# Exploring a minibinder for a Flavobacteriales oxidoreductase

The target is an NADPH-dependent oxidoreductase from a Flavobacteriales bacterium.

Target sequence: MRIVAKRILAIGTTNQRISINKQLVDFASSLLNESESERIDMIPYDLPIFSADRHDEEGVPEQVIGFRGIMSEYDGFIVSLAEHNGSYTAVFKNLIDWISVLEGKVWQQKPVLLLSTSPGPRGACTVLGIAENYFPHMGARVTGSFSLASFHEHFDEKEGITDNEKLTELKEKIAEFESAVLGS

Starting binder: QEPLTLKQAMKKLMVEIFAIVFRMGNDPELKKKLREKLAELREMLKSATPEEQNDPNAQYLLSEDFEEYLDN

The two are predicted to dock like this:
């Protein structure tokens, strides 16, 4: 008998090729012990801005259908939130707005670990708080959240998080998340 | 079973293409699969109406800008 590993989708919520959120989510994913992870790129260059009129007249764009199809293949999500003007990035918000018109909940009642980071001392705490409050309404089983302020002072590209207290905290959040995924 | 119209087949193919784009990173096998599907899309457009040929997603996926993105 063969046990199939649980699959985790890692999402950096920016459309930039190189971002601190992609580095954080990649590092957090490397701490998984019993599940496999894959990272998704959010570069939807031509995703039109959501509107009810556009939805009614043109249907759902292929980018959105493709992304939702990917999400359905995974047992849980690790989402690193970039903060633009106190909220989600425009690309991430637009994608979520489109996904929300499809049947079912955006996060499909699956475990979600929320991450955030910033170069400055706030660690993107505003968008993290927004997500903690609202992701459950979008069908997320939020298992925890983690913020890394002052990214460049506490994160090394090769070693990951260099602050031992923050590293211990993230490992605990990952363990809680993975327990929820394995218990699903 | 009813065969798909060209428009339906194009939409299905483009959904598959975007699913790969979101995951491919620098994986050479996924990039190869993507290029095969882009070739298939290009072939479908040879028999497409002008309206279908002007589909914004088809134009984007077959554009120089997207090809440049794949090469990086």
């Amino acid at each position: 008998m063969r046990i199939v590993a649980k699959r985790i989708l890692a999402i950096g919520t920016t459309n930039q090729r190189i971002s601190i959120n992609k580095q954080l989510v990649d590092f957090a994913s490397s701490l998984l012990n019993e599940s496999e992870s894959e990272r998704i790129d959010m570069i939807p260059y031509d995703l039109p801005i959501f509107s009810a009129d556009r939805h009614d007249e043109e249907g759902v764009p292929e980018q959105v259908i493709g992304f939702r199809g990917i999400m359905s293949e995974y047992d849980g999500f690790i989402v690193s939130l970039a903060e633009h003007n106190g909220s989600y990035t425009a690309v991430f918000k637009n994608l979520i707005d489109w996904i929300s018109v499809l049947e079912g909940k955006v996060w499909q009642q699956k475990p979600v670990l929320l991450l955030s980071t910033s170069p400055g001392p706030r660690g993107a705490c505003t968008v993290l708080g927004i997500a903690e409050n609202y992701f459950p309404h979008m069908g997320a089983r939020v298992t925890g959240s983690f913020s890394l302020a002052s990214f460049h002072e506490h994160f090394d590209e090769k070693e990951g998080i260099t602050d031992n207290e923050k590293l211990t905290e993230l490992k605990e959040k990952i363990a809680e998340f993975e327990s929820a995924v394995l218990g699903s | 079973q009813e065969p798909l119209t060209l428009k339906q087949a194009m939409k299905k193919l483009m959904v598959e293409i975007f699913a790969i784009v979101f995951r491919m990173g620098n994986d050479p096998e996924l990039k190869k699969k993507l290029r095969e599907k882009l070739a298939e899309l290009r072939e479908m457009l040879k028999s497409a109406t002008p309206e279908e040929q002007n589909d914004p997603n088809a134009q984007y996926l077959l554009s120089e800008d997207f090809e440049e993105y794949l090469d990086n």

All structures and effects described here are computed predictions, and none has been verified by measurement.

## 1. Positions 22 and 69

With p.Phe22Met + p.Tyr69Ala, predicted affinity falls sharply from the starting design, which remains the incumbent. Binder Phe22, in a loop, rests against target Ile40, Gln63, Phe67 and Ile70, while Tyr69, in the binder's fifth helix, lies on target Ile43 and Tyr45. The candidate lacks both rings and has no reliable placement, but either change could be responsible.

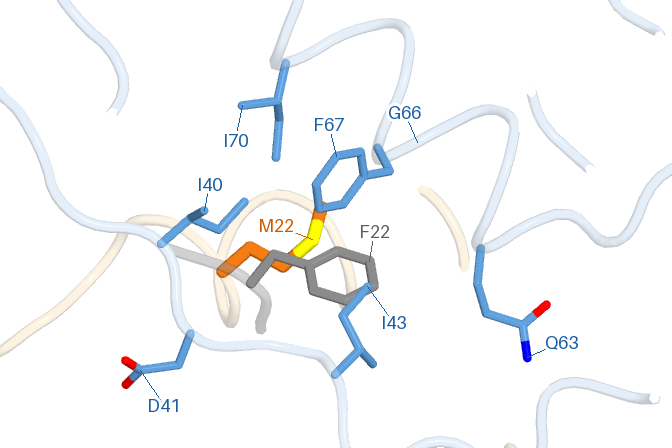
Close-up of p.Phe22Met near target Ile40, Phe67 and Ile70, with the old side chain gray, the new one orange and target residues blue. Only one of the repeated predictions is pictured each time, with dashes for its possible hydrogen bonds; only those that persist from model to model count as bonds in the text.

## 2. Positions 23 and 57

The candidate p.Arg23Leu + p.Asn57Lys scores far below the incumbent. The binder's loop residue Arg23 forms a salt bridge with target Glu73, and its fourth-helix Asn57 hydrogen-bonds to target Glu62 and Gln63. Leucine cannot pair with an acid, and lysine may be too long to replace asparagine. No dependable complex emerges.

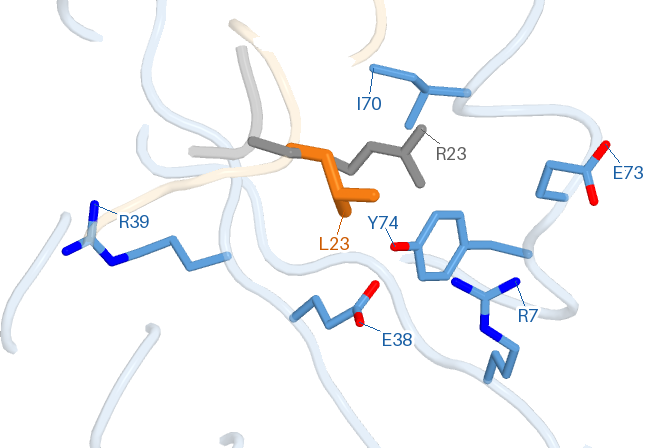
Position 23 in p.Arg23Leu, with target Arg7, Ile70 and Glu73.

## 3. Positions 22 and 57

Combining p.Phe22Met + p.Asn57Trp is computed to be strongly unfavorable, leaving the binding mode uncertain. Tryptophan puts a bulky ring where the binder's small amide bonds to target Glu62 and Gln63. Crowding is plausible, though its effect cannot be separated from the methionine's.

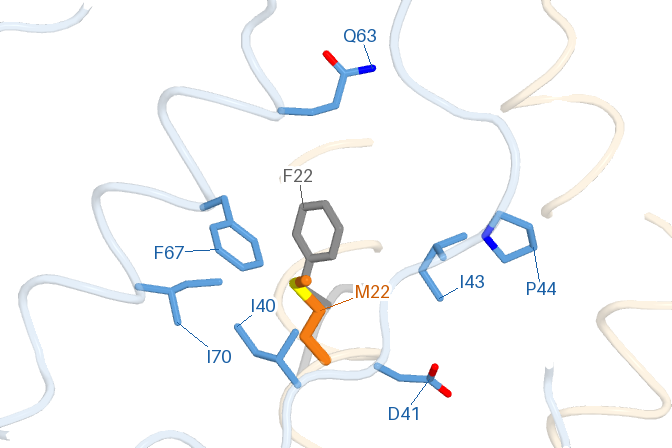
The p.Phe22Met change beside target Ile40, Gln63 and Phe67.

## 4. Position 11

On its own, p.Lys11Ile makes predicted affinity fall steeply. Lys11, in the binder's first helix, forms a salt bridge with target Glu62 and a hydrogen bond to the backbone of target Val60. Isoleucine can do neither, which probably explains why the model cannot settle on a pose.

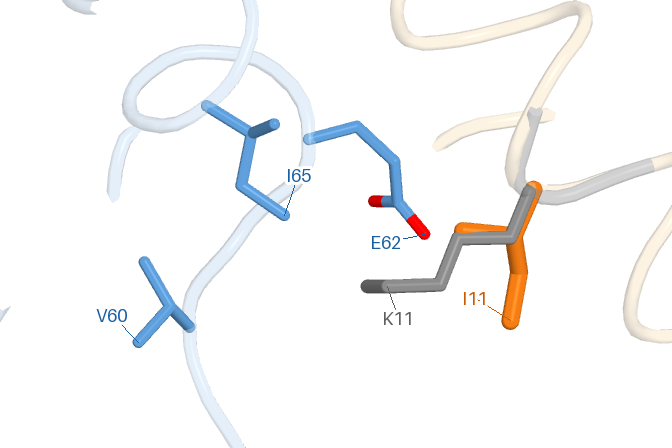
The p.Lys11Ile variant laid onto the earlier design's pose, near target Val60, Glu62 and Ile65.

## 5. Positions 49 and 52

The pair p.Thr49Gly + p.Glu52Met scores about level with the incumbent and is not kept. These binder positions, in a loop and the third helix respectively, make no lasting contact with the target before or after.

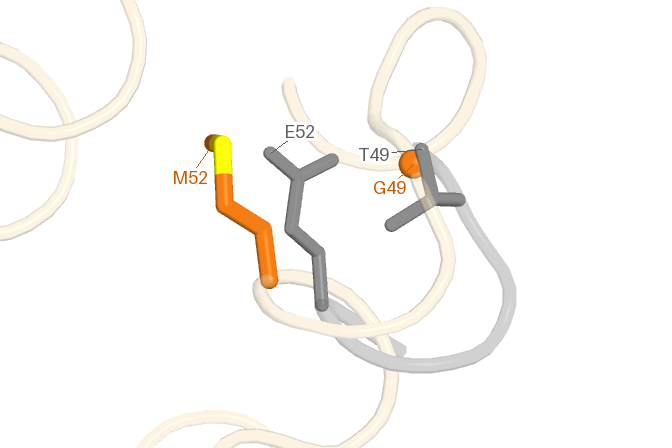
The p.Thr49Gly + p.Glu52Met changes, with no target residue close enough to draw.

## 6. Positions 11 and 60

Predicted affinity falls a long way with p.Lys11Asn + p.Tyr60Trp, and the docking becomes unreliable. Asparagine is polar but, like isoleucine, lacks the reach and charge that binder Lys11 offers target Glu62. That loss may suffice, although enlarging binder Tyr60, which leans on target Tyr45 from the fourth helix, could also contribute.

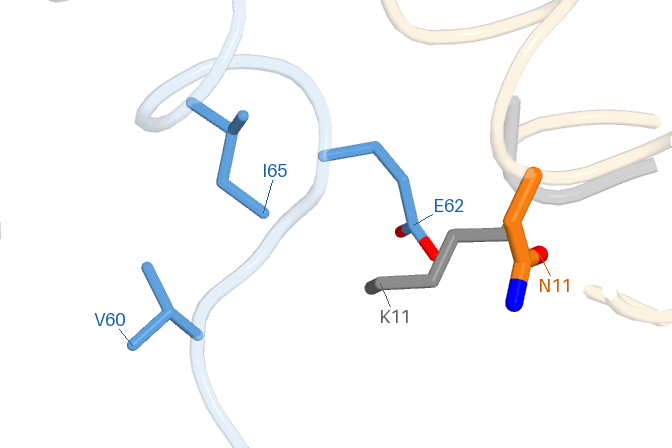
A view of p.Lys11Asn with target Val60, Glu62 and Ile65.

## 7. Position 22

The single change p.Phe22Gly scores far above the incumbent and takes its place. Glycine gives up the ring's hydrophobic packing but keeps the backbone-to-backbone hydrogen bond with target Asp41. The backbones of binder Gly22 and Phe18 now both hydrogen-bond to target Tyr45. Binder Phe18 also packs against that tyrosine, and binder Val21 meets target Pro44.

In exchange, binder Ala19 loses its packing with target Ile70, and binder Tyr60 leaves target Tyr45. Removing the side chain seems to let the binder settle differently against the target's loop, which a sizeable methionine might not allow.

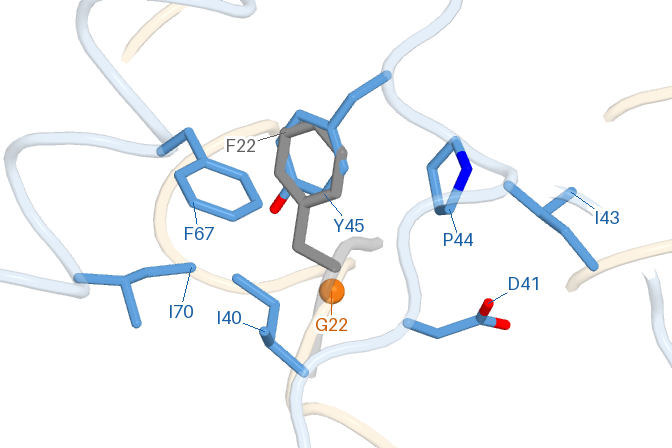
The site of p.Phe22Gly, with target Ile40, Asp41, Pro44 and Tyr45.

## 8. Position 15

Introducing p.Val15Tyr is computed to be highly unfavorable against the new incumbent. Val15, in the binder's first helix, fits against target Glu62 and Ile65. The candidate finds no convincing pose, suggesting that there is too little room between these helices for an aromatic ring.

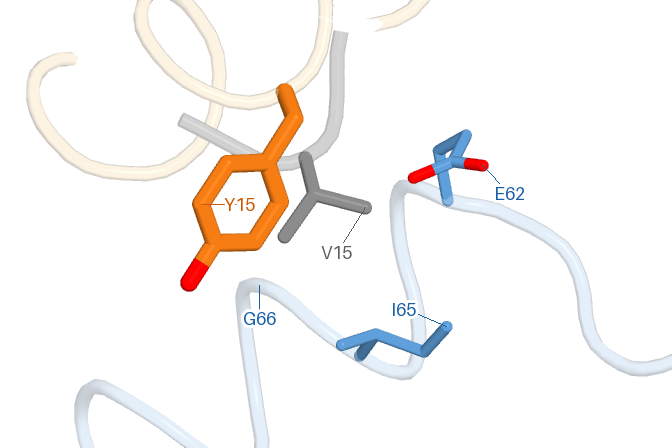
Position 15 in p.Val15Tyr, facing target Glu62, Ile65 and Gly66.

## 9. Position 69

With p.Tyr69Lys, predicted affinity falls heavily and no clear placement remains. In the incumbent, binder Tyr69 hydrogen-bonds to target Asp41 and packs against Asp41, Ile43 and Pro44. Lysine could in principle pair with the aspartate, but, like the earlier alanine, it lacks the broad ring that this patch appears to favor.

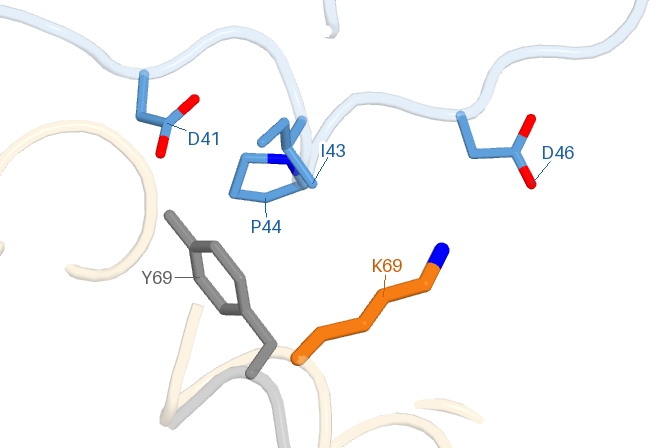
The p.Tyr69Lys change next to target Asp41, Ile43 and Pro44.

## 10. Position 23

The candidate p.Arg23Ala scores well below the incumbent, with its position on the target unresolved. Binder Arg23 now hydrogen-bonds to target Tyr74 as well as pairing with Glu73. Alanine removes a possible repulsion from target Arg7, but the lost polar contacts apparently matter more. The earlier leucine could not make them either.

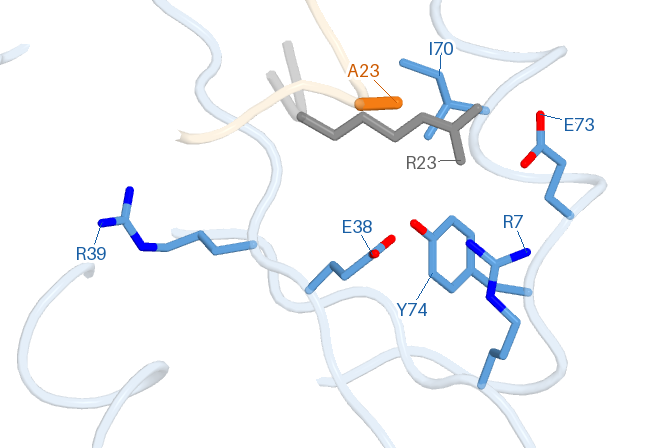
The p.Arg23Ala variant overlaid on the earlier design's pose, with target Arg7, Glu73 and Tyr74.

## 11. Positions 15 and 72

Together, p.Val15Phe + p.Asn72Gln are computed to be very unfavorable, and the modelled complex is uncertain. Asn72, at the binder's C-terminus, only grazes target Arg17. Phenylalanine is the likelier cause, since it brings nearly the same bulk toward target Glu62 and Ile65 as tyrosine did.

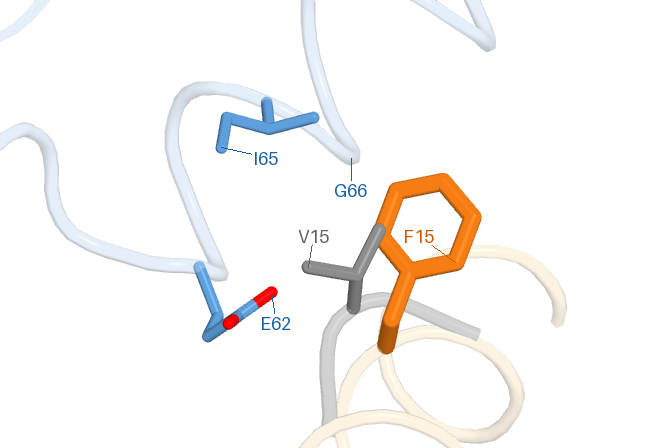
Close-up of p.Val15Phe with target Glu62, Ile65 and Gly66.

## 12. Positions 18 and 19

For p.Phe18Leu + p.Ala19Met, predicted affinity falls markedly. Both positions lie in the binder's first helix, where Phe18 spans target Tyr45, Glu62 and Gln63, and Ala19 just brushes target Gly66 and Ile70. Leucine may cover the ring's site poorly, but with paired changes and no trustworthy pose, the cause stays open.

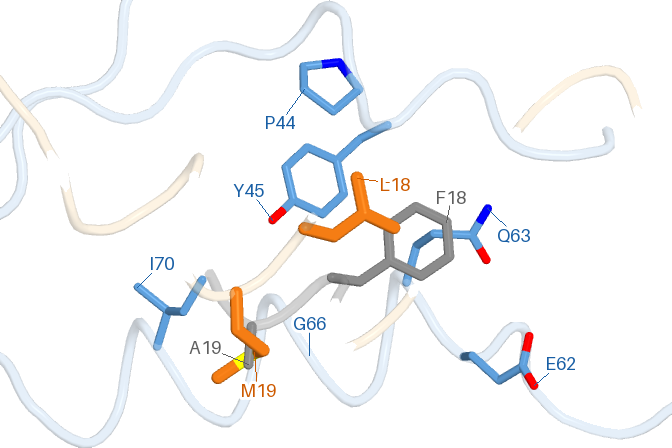
The p.Phe18Leu + p.Ala19Met changes among target Tyr45, Gln63, Gly66 and Ile70.

## 13. Positions 19 and 55

Predicted affinity rises with p.Ala19Lys + p.Asp55Arg, and this candidate becomes the incumbent. Binder Lys19 reaches far enough to pack against target Gly66. In a binder loop, Asp55 placed a negative charge near target Glu62, whereas Arg55 forms a salt bridge with it.

Elsewhere, binder Arg23 gains packing against target Tyr74, and binder Tyr60 hydrogen-bonds to the backbone of target Pro44. Turning repulsion into attraction is an appealing explanation, but neither change is tested alone.

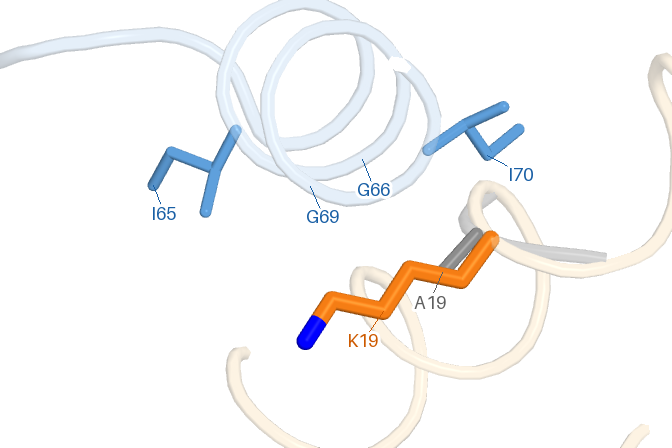
A view of p.Ala19Lys beside target Gly66, Gly69 and Ile70.

## 14. Positions 18 and 19

The combination p.Phe18Met + p.Lys19Leu scores far below the incumbent and yields no credible docking. The binder again loses its ring against target Tyr45, while branched leucine replaces the flexible lysine over target Gly66. Both candidates lacking Phe18 fare badly, hinting that the ring matters, though both also alter position 19.

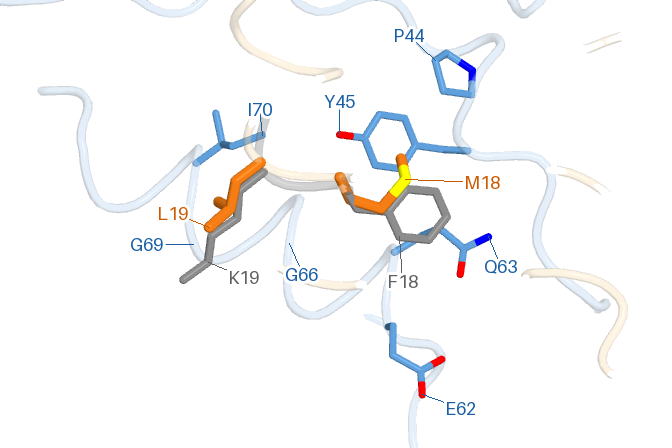
The p.Phe18Met + p.Lys19Leu changes with target Tyr45, Glu62, Gln63 and Gly66.

## 15. Positions 57 and 72

The candidate p.Asn57Ser + p.Asn72Gln is computed to be favorable and replaces the incumbent. Binder Ser57 keeps the hydrogen bonds to target Glu62 and Gln63, and adds packing and a bond to the backbone of Glu62. Its small size may permit a closer approach than asparagine, lysine or tryptophan. The longer binder Gln72 packs against and hydrogen-bonds to target Arg17, supporting the suspicion that phenylalanine was the problem in candidate 11.

Binder Lys19 also reaches target Ile70, and binder Arg55 bonds to the backbones of target Glu58 and Val60. Meanwhile, binder Lys11 loses its bond to target Val60, and binder Arg23 its packing against target Tyr74. The gain belongs to the two changes jointly.

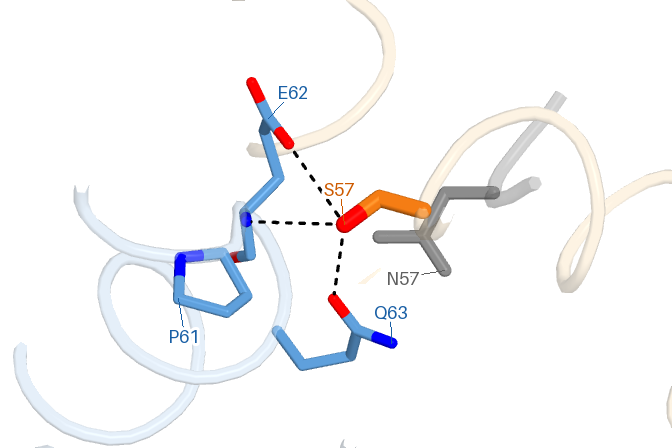
The p.Asn57Ser change near target Pro61, Glu62 and Gln63.

## The resulting design

The best design carries p.Ala19Lys + p.Phe22Gly + p.Asp55Arg + p.Asn57Ser + p.Asn72Gln. It scores far above the start, with a confidently predicted interface.

Final binder: QEPLTLKQAMKKLMVEIFKIVGRMGNDPELKKKLREKLAELREMLKSATPEEQNRPSAQYLLSEDFEEYLDQ

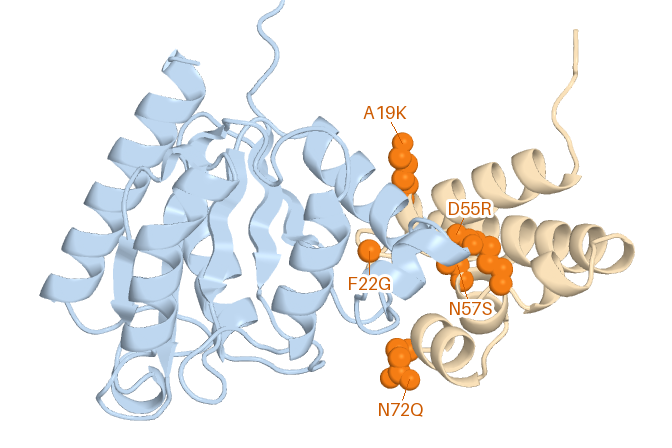
The whole final complex, with the target pale blue, the binder pale orange and side chains that differ from the start as orange spheres.

## What this target wants

Around target Glu62, the predictions favor positive charge at binder positions 11 and 55, a small hydrogen-bonding residue at 57, and packing from binder Met14 and a compact Val15. Along the target's loop from Asp41 to Asp46, they favor glycine at binder position 22, flanked in the interface by binder Phe18, Val21, Tyr60 and Tyr69.

Binder Arg23 suits target Glu38, Glu73 and Tyr74 despite the nearby target Arg7. Lysine at binder position 19 lies over target Gly66, Gly69 and Ile70, and glutamine at 72 reaches target Arg17. Support for the choices at 19, 55, 57 and 72 comes only from paired changes.

The predictions argue against aromatic bulk at binder position 15, removing the charge at 11 or 23, and giving up the ring at 69. Less certainly, they also disfavor replacing Phe18, placing an acid at 55, or using a large side chain at 57.